User: This site on acylphosphatase mixes exposed hydrophobic side chains with charges of both signs. How can an antibody cover the greasy parts without stranding a charge away from water?

Target sequence: MPRLHLRIRGHVQGVFFRVSAVEQALDLRLTGWVRNRNDGSIEIVAEGPEDSLAALRAWCEHGPPGADVQGIEESEDAPTGKFEDFTVRSNV

Starting antibody Fv: VH: QVQLVQSGAEVKKPGASVKVSCKASGYPFTYDRAHWVRQAPGQGLEWMGRIIVFYDKTKYAPRLQDRVTMTRDTSTSTVYMELSSLRSEDTAVYYCARQGLIIPDDDYWGQGTTVTVSS VL: DVVMTQSPLSLPVTLGQPASISCKSSQSVMDIDGDNLLNWFQQRPGQSPRRLIYEGSYLDSGVPDRFSGSGSGTDFTLKISRVEAEDVGVYYCMQSFDDPDTFGQGTRLEIK

The predicted pose of the binder on its target:
């Protein structure tokens, strides 16, 4: 299973982005995590089927109501296979 | 306000089963995770397993895997832990805990359920 | 299983003095992204446990700032800068990096 790493910029914090991302990822059966970063961005790591990752990526273009997504940096990493859930991690 | 309320104390004989309930209120249940942790008298905490409510997906501690079952009922916002083939060493307080979707303010524990296994 | 070893197992402390509790894991609990999947819990006498610290060093909401967590990988420390009477209880570390989740043996903090 591939591993997707996203950095999402814009007006994306304080708008329930992390909660919404967890719900989307669970609905898509993805594992991994989401967090806020101190530069104002959202960081997501997700592992799972390519179609589900593509759907999560597509959702991130708009995010939840109130978000204003202005850019997404994306990369693929080697999967760890260690995630069993999709959770919120500490802000960094 | 968020509450986790567990079923009452139980006294069982060796070889029986026990089913402890944990009813959640004051928050959305659908995307929740519930953990079960037990504590024998005078002993530390032992993780028993967890259920991801959305998937009805469980994971159990390997040393209990043959005897523990965790289920949920979304219509009543309740999770259950059933432990079969009870032994005296299963005498403990059993806690349900929600470790939630959002890290701050999402650590909620039930009041505990005392299960006593005696011959 | 990842074995979590706490020291000391018993910690008598004078009110107003600092306390320090060590937790060591049998393998690193830092994931590939650099996050330490290590929690600290407090259990006051007769009460359910409560989480104090998540990811090694981050305070849960409502936890007094006299509590702090530090460490990385295999070595973690919980500190109380000034022990208060309400801090009496048993403290546990727990890792959630590798299945199954495992607790340390507990450290009983008492006022001497």

Model: It has to match the surface patch by patch. All structures here are modelled, and the binding effects are computed from them, not measured. H: and L: mark the antibody's heavy and light chains, each numbered sequentially, and residues without a prefix are the target's. Each trial is compared with the template, the best design so far.

User: Any binding benefit from H:R33L?

Model: None. It's a large predicted liability. In CDR-H1, H:Arg33 packs against Asp85, forms a salt bridge with it and hydrogen-bonds to the Phe86 backbone. Leucine can make neither polar interaction, which may explain the loss, although the variant cannot be placed reliably on the target.

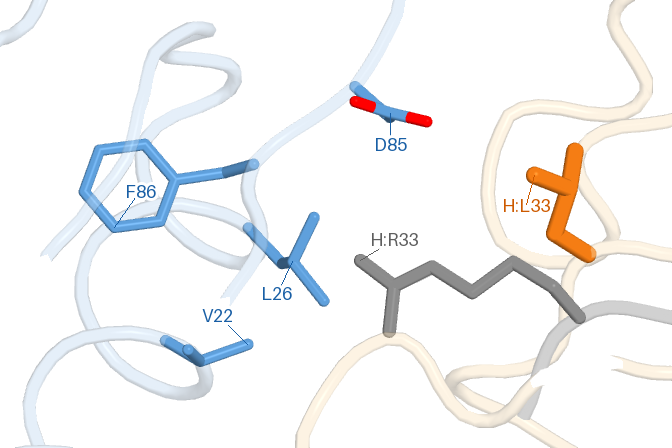
H:R33L near Leu26, Asp85 and Phe86, with the old side chain gray, the new one orange and target residues blue. The close-ups each come from a single predicted structure, whose polar contacts are dashed; the discussion ignores those that don't recur across predictions.

User: Is the effect of H:Y55E + L:D31Y on affinity positive, negative, or null?

Model: Strongly negative, as predicted. H:Tyr55 in CDR-H2 rests against Leu26 and Arg29 and hydrogen-bonds to the Leu26 backbone, while L:Asp31 in CDR-L1 pairs with Arg89. The changes remove that ring and that charge. No dependable binding geometry emerges, and neither change can be blamed alone.

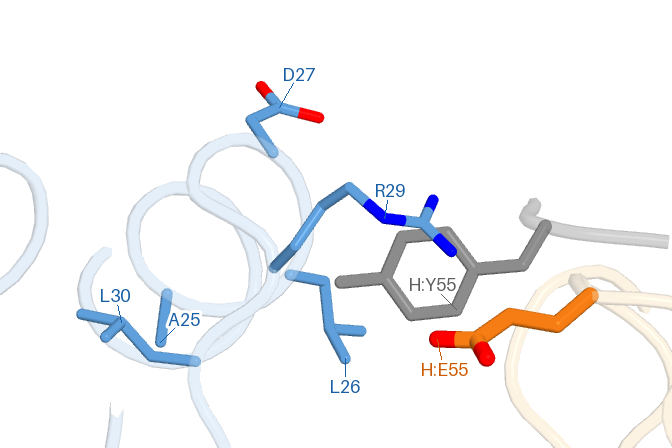
H:Y55E near Leu26, Asp27, Arg29 and Leu30.

User: Classify H:L101P as affinity-enhancing, affinity-reducing, or neutral.

Model: Affinity-reducing in the model. H:Leu101 in CDR-H3 makes a hydrophobic contact with Val22. Proline has less reach and restricts the backbone, so it may distort the loop, but the variant's placement is too uncertain to tell.

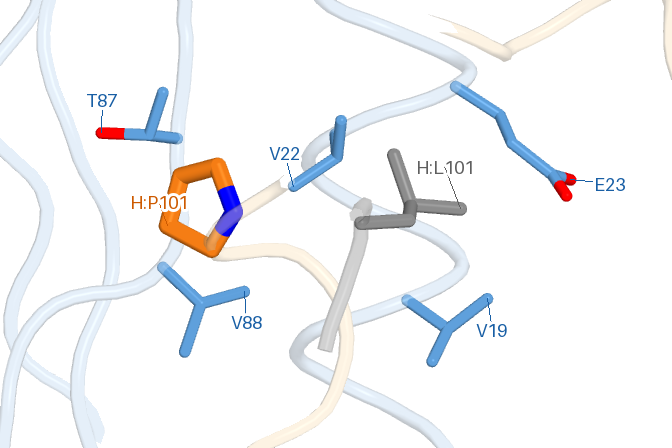
H:L101P laid onto the template's pose, near Val19, Val22, Thr87 and Val88.

User: Is the L:D33W version a better binder than the template?

Model: No, it's predicted to be poorer. L:Asp33 in CDR-L1 forms a salt bridge with Arg3, and both touches and hydrogen-bonds to the target's Trp33. The new tryptophan lies against Trp33, Val45, Pro79 and Phe83 but makes neither polar link. A compact acid seems to fit better than a broad ring.

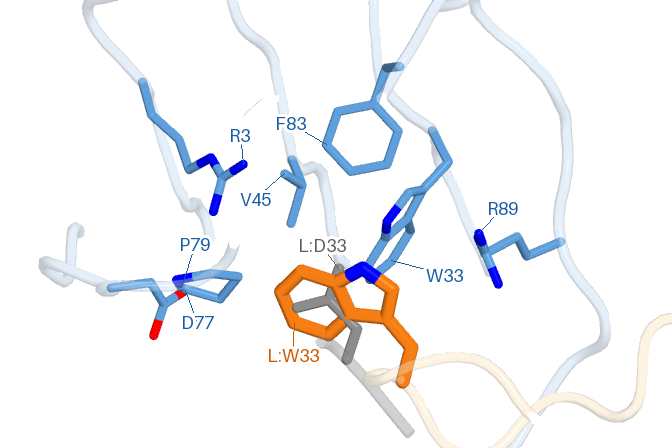
L:D33W near the target's Arg3, Trp33, Val45, Pro79 and Phe83.

User: Gain, loss or no change from L:D35F?

Model: A large predicted gain, and this becomes the template. L:Asp35 in CDR-L1 forms salt bridges with Arg35 and Arg89. Phenylalanine gives these up and packs against both arginines and Trp33. Aromatic faces associate well with indole and guanidinium groups, which plausibly outweighs the lost ion pairs.

The heavy chain shifts too. H:Leu101 moves from Val22 to Leu26 and Asp85, H:Tyr55 gains a hydrogen bond to the Leu30 backbone, and H:Arg33 loses its Asp85 packing and Phe86 bond.

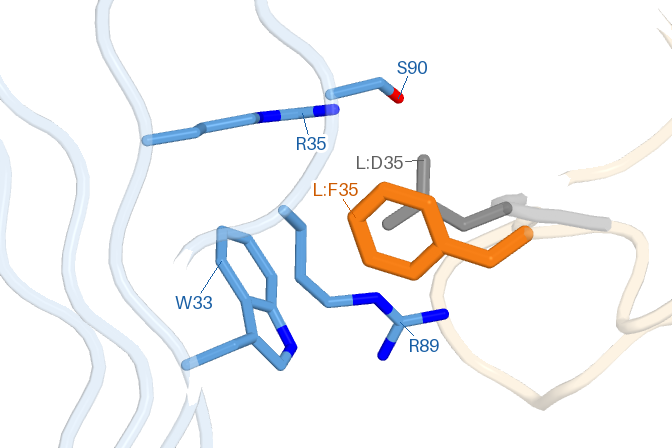
L:D35F near the target's Trp33, Arg35 and Arg89.

User: Any binding benefit from L:L37E?

Model: Yes, a predicted benefit, so it joins the template. L:Leu37 in CDR-L1 only grazes Arg89, whereas glutamate forms a salt bridge with it. L:Glu55 also gains packing against Arg89. The likely advantage is an opposite charge where leucine offers the arginine little.

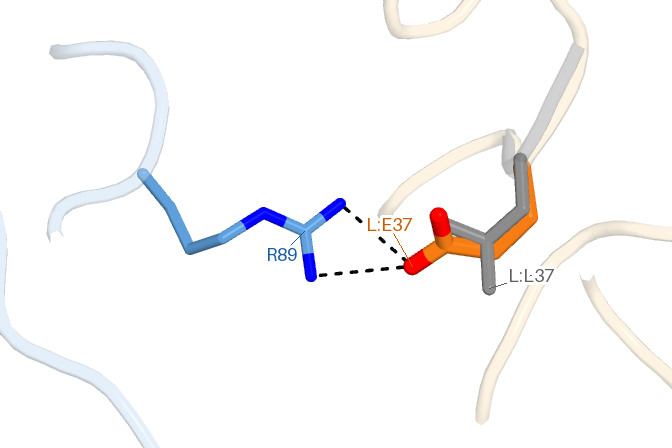
L:L37E beside Arg89.

User: Is the effect of H:F54V positive, negative, or null?

Model: Null by prediction, so the template stays. H:Phe54 in CDR-H2 sits against Leu26, while the smaller valine just brushes Leu26 and Arg29. Elsewhere, H:Tyr31 gains a hydrogen bond to Asp27. Perhaps the ring contributes little, or that bond compensates.

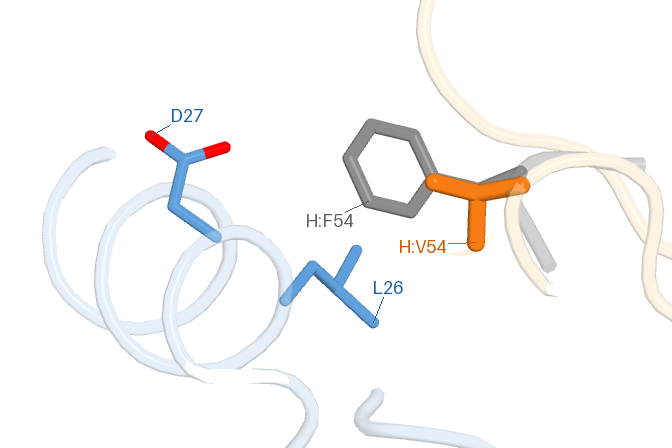
H:F54V near Leu26 and Asp27.

User: How would you classify the effect of L:E37Q on affinity?

Model: Sharply affinity-reducing in the model. Glutamine is about the size of L:Glu37 but uncharged, and the Arg89 salt bridge gives way to a glancing contact. L:Glu55 also loses its Arg89 packing and its bond to the Ser90 backbone. So close a substitution suggests that the charge is what matters.

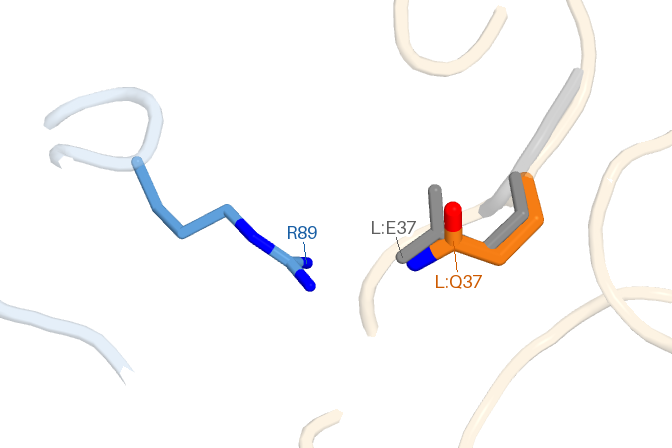
L:E37Q beside Arg89.

User: Does H:Y55R make a better binder than the template?

Model: No, it's expected to be poorer. Arginine keeps the Arg29 contact and Leu30 backbone bond of H:Tyr55 but no longer covers Leu26. The ring probably suits that hydrophobic surface better, and a positive charge beside Arg29 may add a cost.

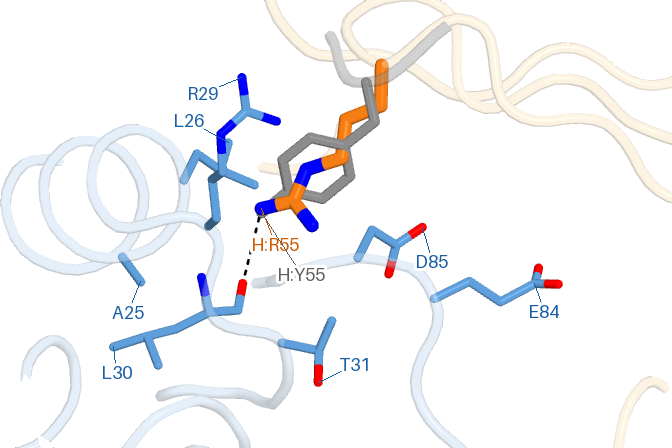
H:Y55R near Leu26, Arg29, Leu30, Glu84 and Asp85.

User: Gain, loss or no change from H:L101H?

Model: A predicted loss. H:Leu101 now nestles against Leu26, Asp85 and Thr87, and its backbone hydrogen-bonds to that of Val88. Histidine instead contacts Val22 and Glu23, hydrogen-bonding to the latter. H:Ile102 loses Val22 and H:Tyr55 loses its Leu30 bond, although H:Tyr31 and H:Arg33 gain bonds to Asp27 and Phe86, respectively. The new polar links apparently do not make up for unseating the loop.

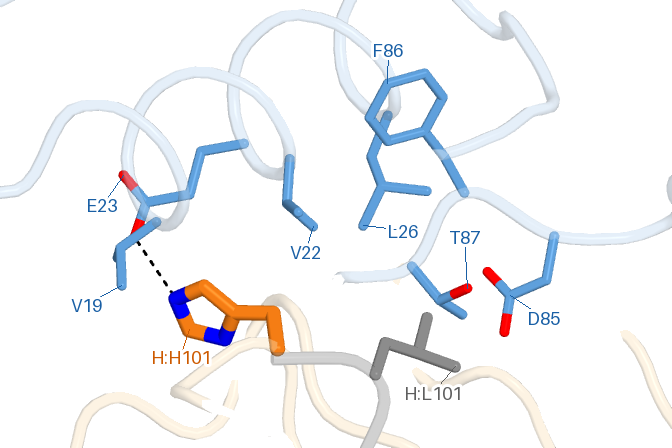
H:L101H near Val22, Glu23, Leu26, Asp85 and Thr87.

User: Any binding benefit from L:D33W on the current template?

Model: None. It's again a predicted liability. Tryptophan touches Arg3, Trp33, Val45 and Phe83 but forfeits the salt bridge and hydrogen bond of L:Asp33. The preference for a small acid appears to survive the nearby changes in CDR-L1.

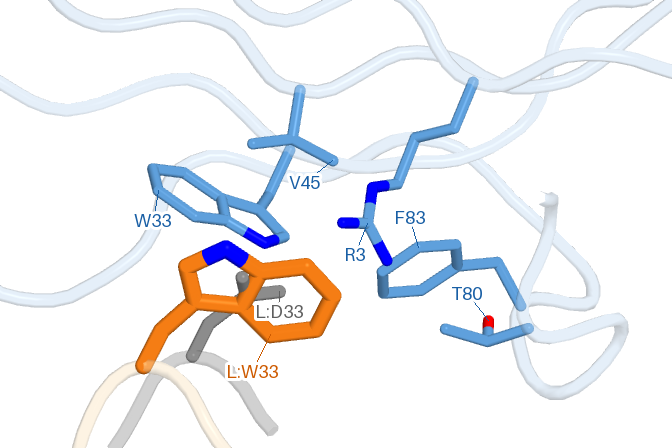
L:D33W near the target's Arg3, Trp33, Val45 and Phe83.

User: Is H:R50K positive, negative, or null for affinity?

Model: Strongly negative in the prediction. H:Arg50 in CDR-H2 forms a salt bridge with Glu84, while lysine finds no lasting contact. H:Leu101 comes away from Leu26 and Asp85, and H:Tyr55 loses its Leu30 bond. Gains elsewhere, including L:Asp31 pairing with Arg89, do not offset this. Since the charge is unchanged, arginine's reach and forked hydrogen-bonding group are probably what count.

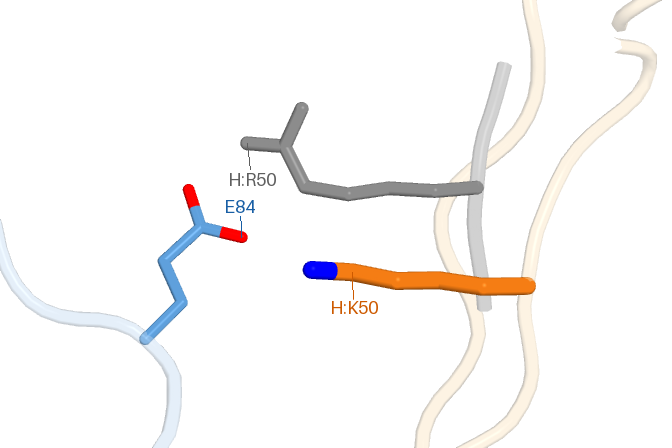
H:R50K beside Glu84.

User: Classify L:D33E as affinity-enhancing, affinity-reducing, or neutral.

Model: Affinity-reducing, as computed. Glutamate retains the Arg3 salt bridge and both Trp33 interactions, and even adds contact with Phe83, so its own contacts don't explain the result. However, L:Phe35 loses its packing with Arg35, and L:Glu55 with Arg89. The extra methylene may nudge those residues out of place.

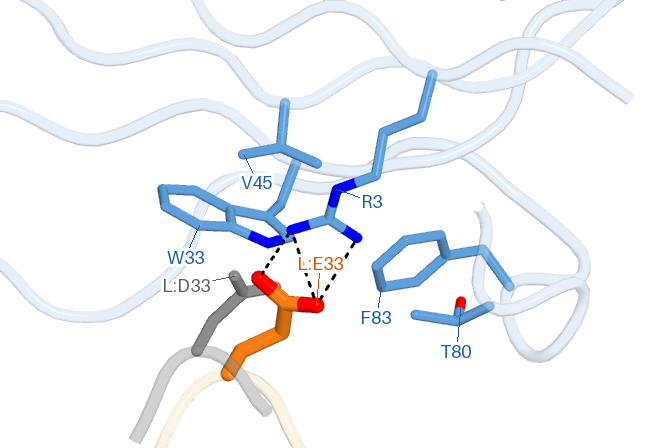
L:D33E near the target's Arg3, Trp33 and Phe83.

User: Is the L:E55S version a better binder than the template?

Model: No, it's predicted to be far poorer. L:Glu55 in CDR-L2 lies along Arg89, forms a salt bridge with it, and hydrogen-bonds to the backbone and side chain of Ser90. Serine manages only a hydrogen bond to Arg89, presumably lacking the length and charge to hold both residues.

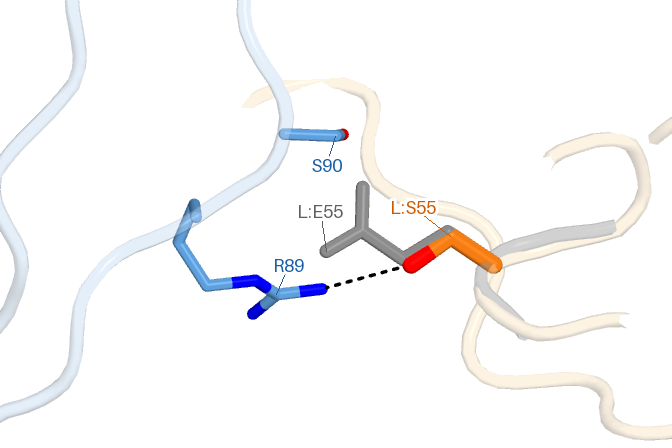
L:E55S near Arg89 and Ser90.

User: Gain, loss or no change from L:F97Y?

Model: No appreciable predicted change, so L:Phe97 stays. Either ring at this CDR-L3 position only skims Lys82, and the added hydroxyl finds no partner on the target.

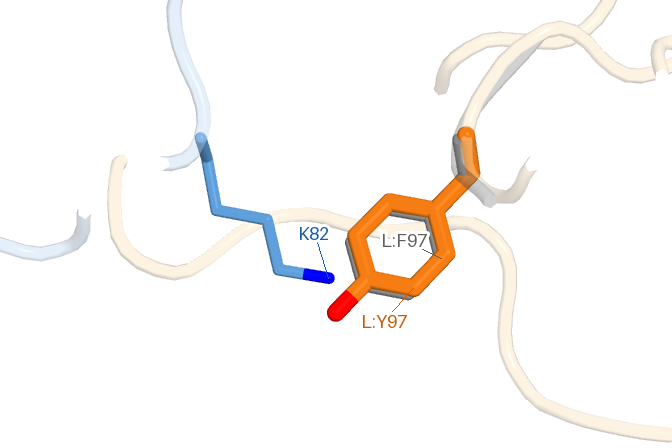
L:F97Y beside Lys82.

User: Any binding benefit from H:F54W + H:L101K?

Model: None. The pair is a predicted liability. H:Trp54 keeps the Leu26 contact and adds a hydrogen bond to its backbone. H:Lys101 retains the Asp85 and Thr87 packing and the Val88 backbone bond, and gains a salt bridge with Asp85, but loses Leu26. That loss and the cost of stripping water from lysine may outweigh the new bonds, though the two changes cannot be separated here.

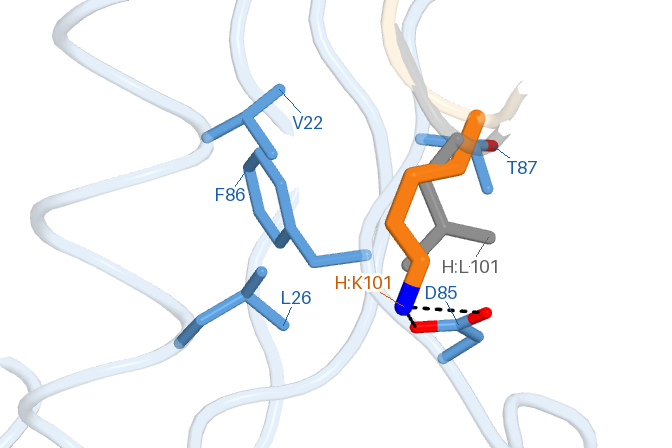
H:L101K near Leu26, Asp85 and Thr87.

User: Is the effect of H:K57I + L:I32R positive, negative, or null?

Model: Positive in the model, and both enter the template. L:Ile32 in CDR-L1 scarcely reaches Arg3 and Thr80. Arginine packs against both, forms a salt bridge with Asp77 and hydrogen-bonds to the Ala78 backbone, despite the like charge of Arg3 nearby. In CDR-H2, neither H:Lys57 nor H:Ile57 consistently touches the target, but H:Tyr55 gains packing with Glu84 and Asp85. Either change, or both, could be responsible.

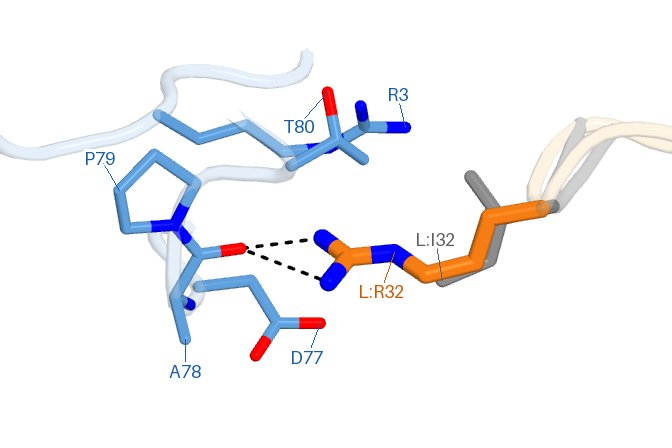
L:I32R near Arg3, Asp77, Ala78 and Thr80.

User: Which design comes out best overall?

Model: The one carrying H:K57I + L:I32R + L:D35F + L:L37E. It is predicted to bind far better than the start, with a confidently modelled interface.

Its sequence: VH: QVQLVQSGAEVKKPGASVKVSCKASGYPFTYDRAHWVRQAPGQGLEWMGRIIVFYDITKYAPRLQDRVTMTRDTSTSTVYMELSSLRSEDTAVYYCARQGLIIPDDDYWGQGTTVTVSS VL: DVVMTQSPLSLPVTLGQPASISCKSSQSVMDRDGFNELNWFQQRPGQSPRRLIYEGSYLDSGVPDRFSGSGSGTDFTLKISRVEAEDVGVYYCMQSFDDPDTFGQGTRLEIK

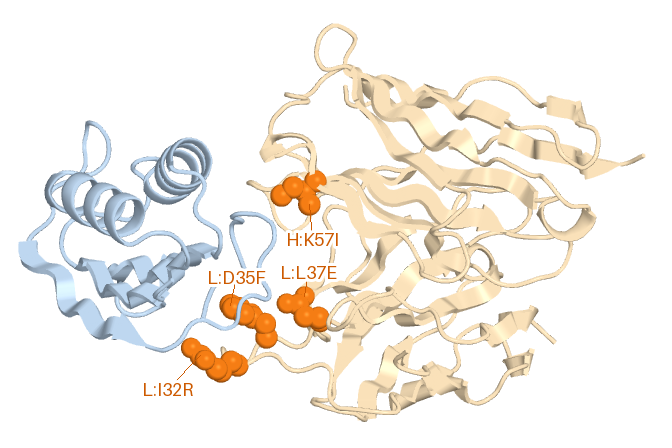
The whole final complex, with the target pale blue, the binder pale orange and side chains that differ from the start as orange spheres.

User: What does this target want from a binder?

Model: On the light chain, the predictions favor an aromatic ring among well-placed acids. L:Phe35 covers Trp33, Arg35 and Arg89, while L:Glu37 and L:Glu55 pair with Arg89, the latter also holding Ser90. The short L:Asp33 serves Arg3 and Trp33. L:Arg32, reaching Asp77, is supported only together with H:Ile57.

On the heavy chain, they favor H:Arg33 and H:Arg50 opposite Asp85 and Glu84, with uncharged H:Tyr55 and H:Leu101 covering Leu26. There is some latitude at H:Phe54, which tolerates valine, and at L:Phe97, which tolerates tyrosine.

They argue against neutralizing either glutamate at Arg89, enlarging L:Asp33, or putting proline or a polar side chain in place of H:Leu101. Keeping a charge is no guarantee when its reach changes, and added contacts can cost better ones nearby.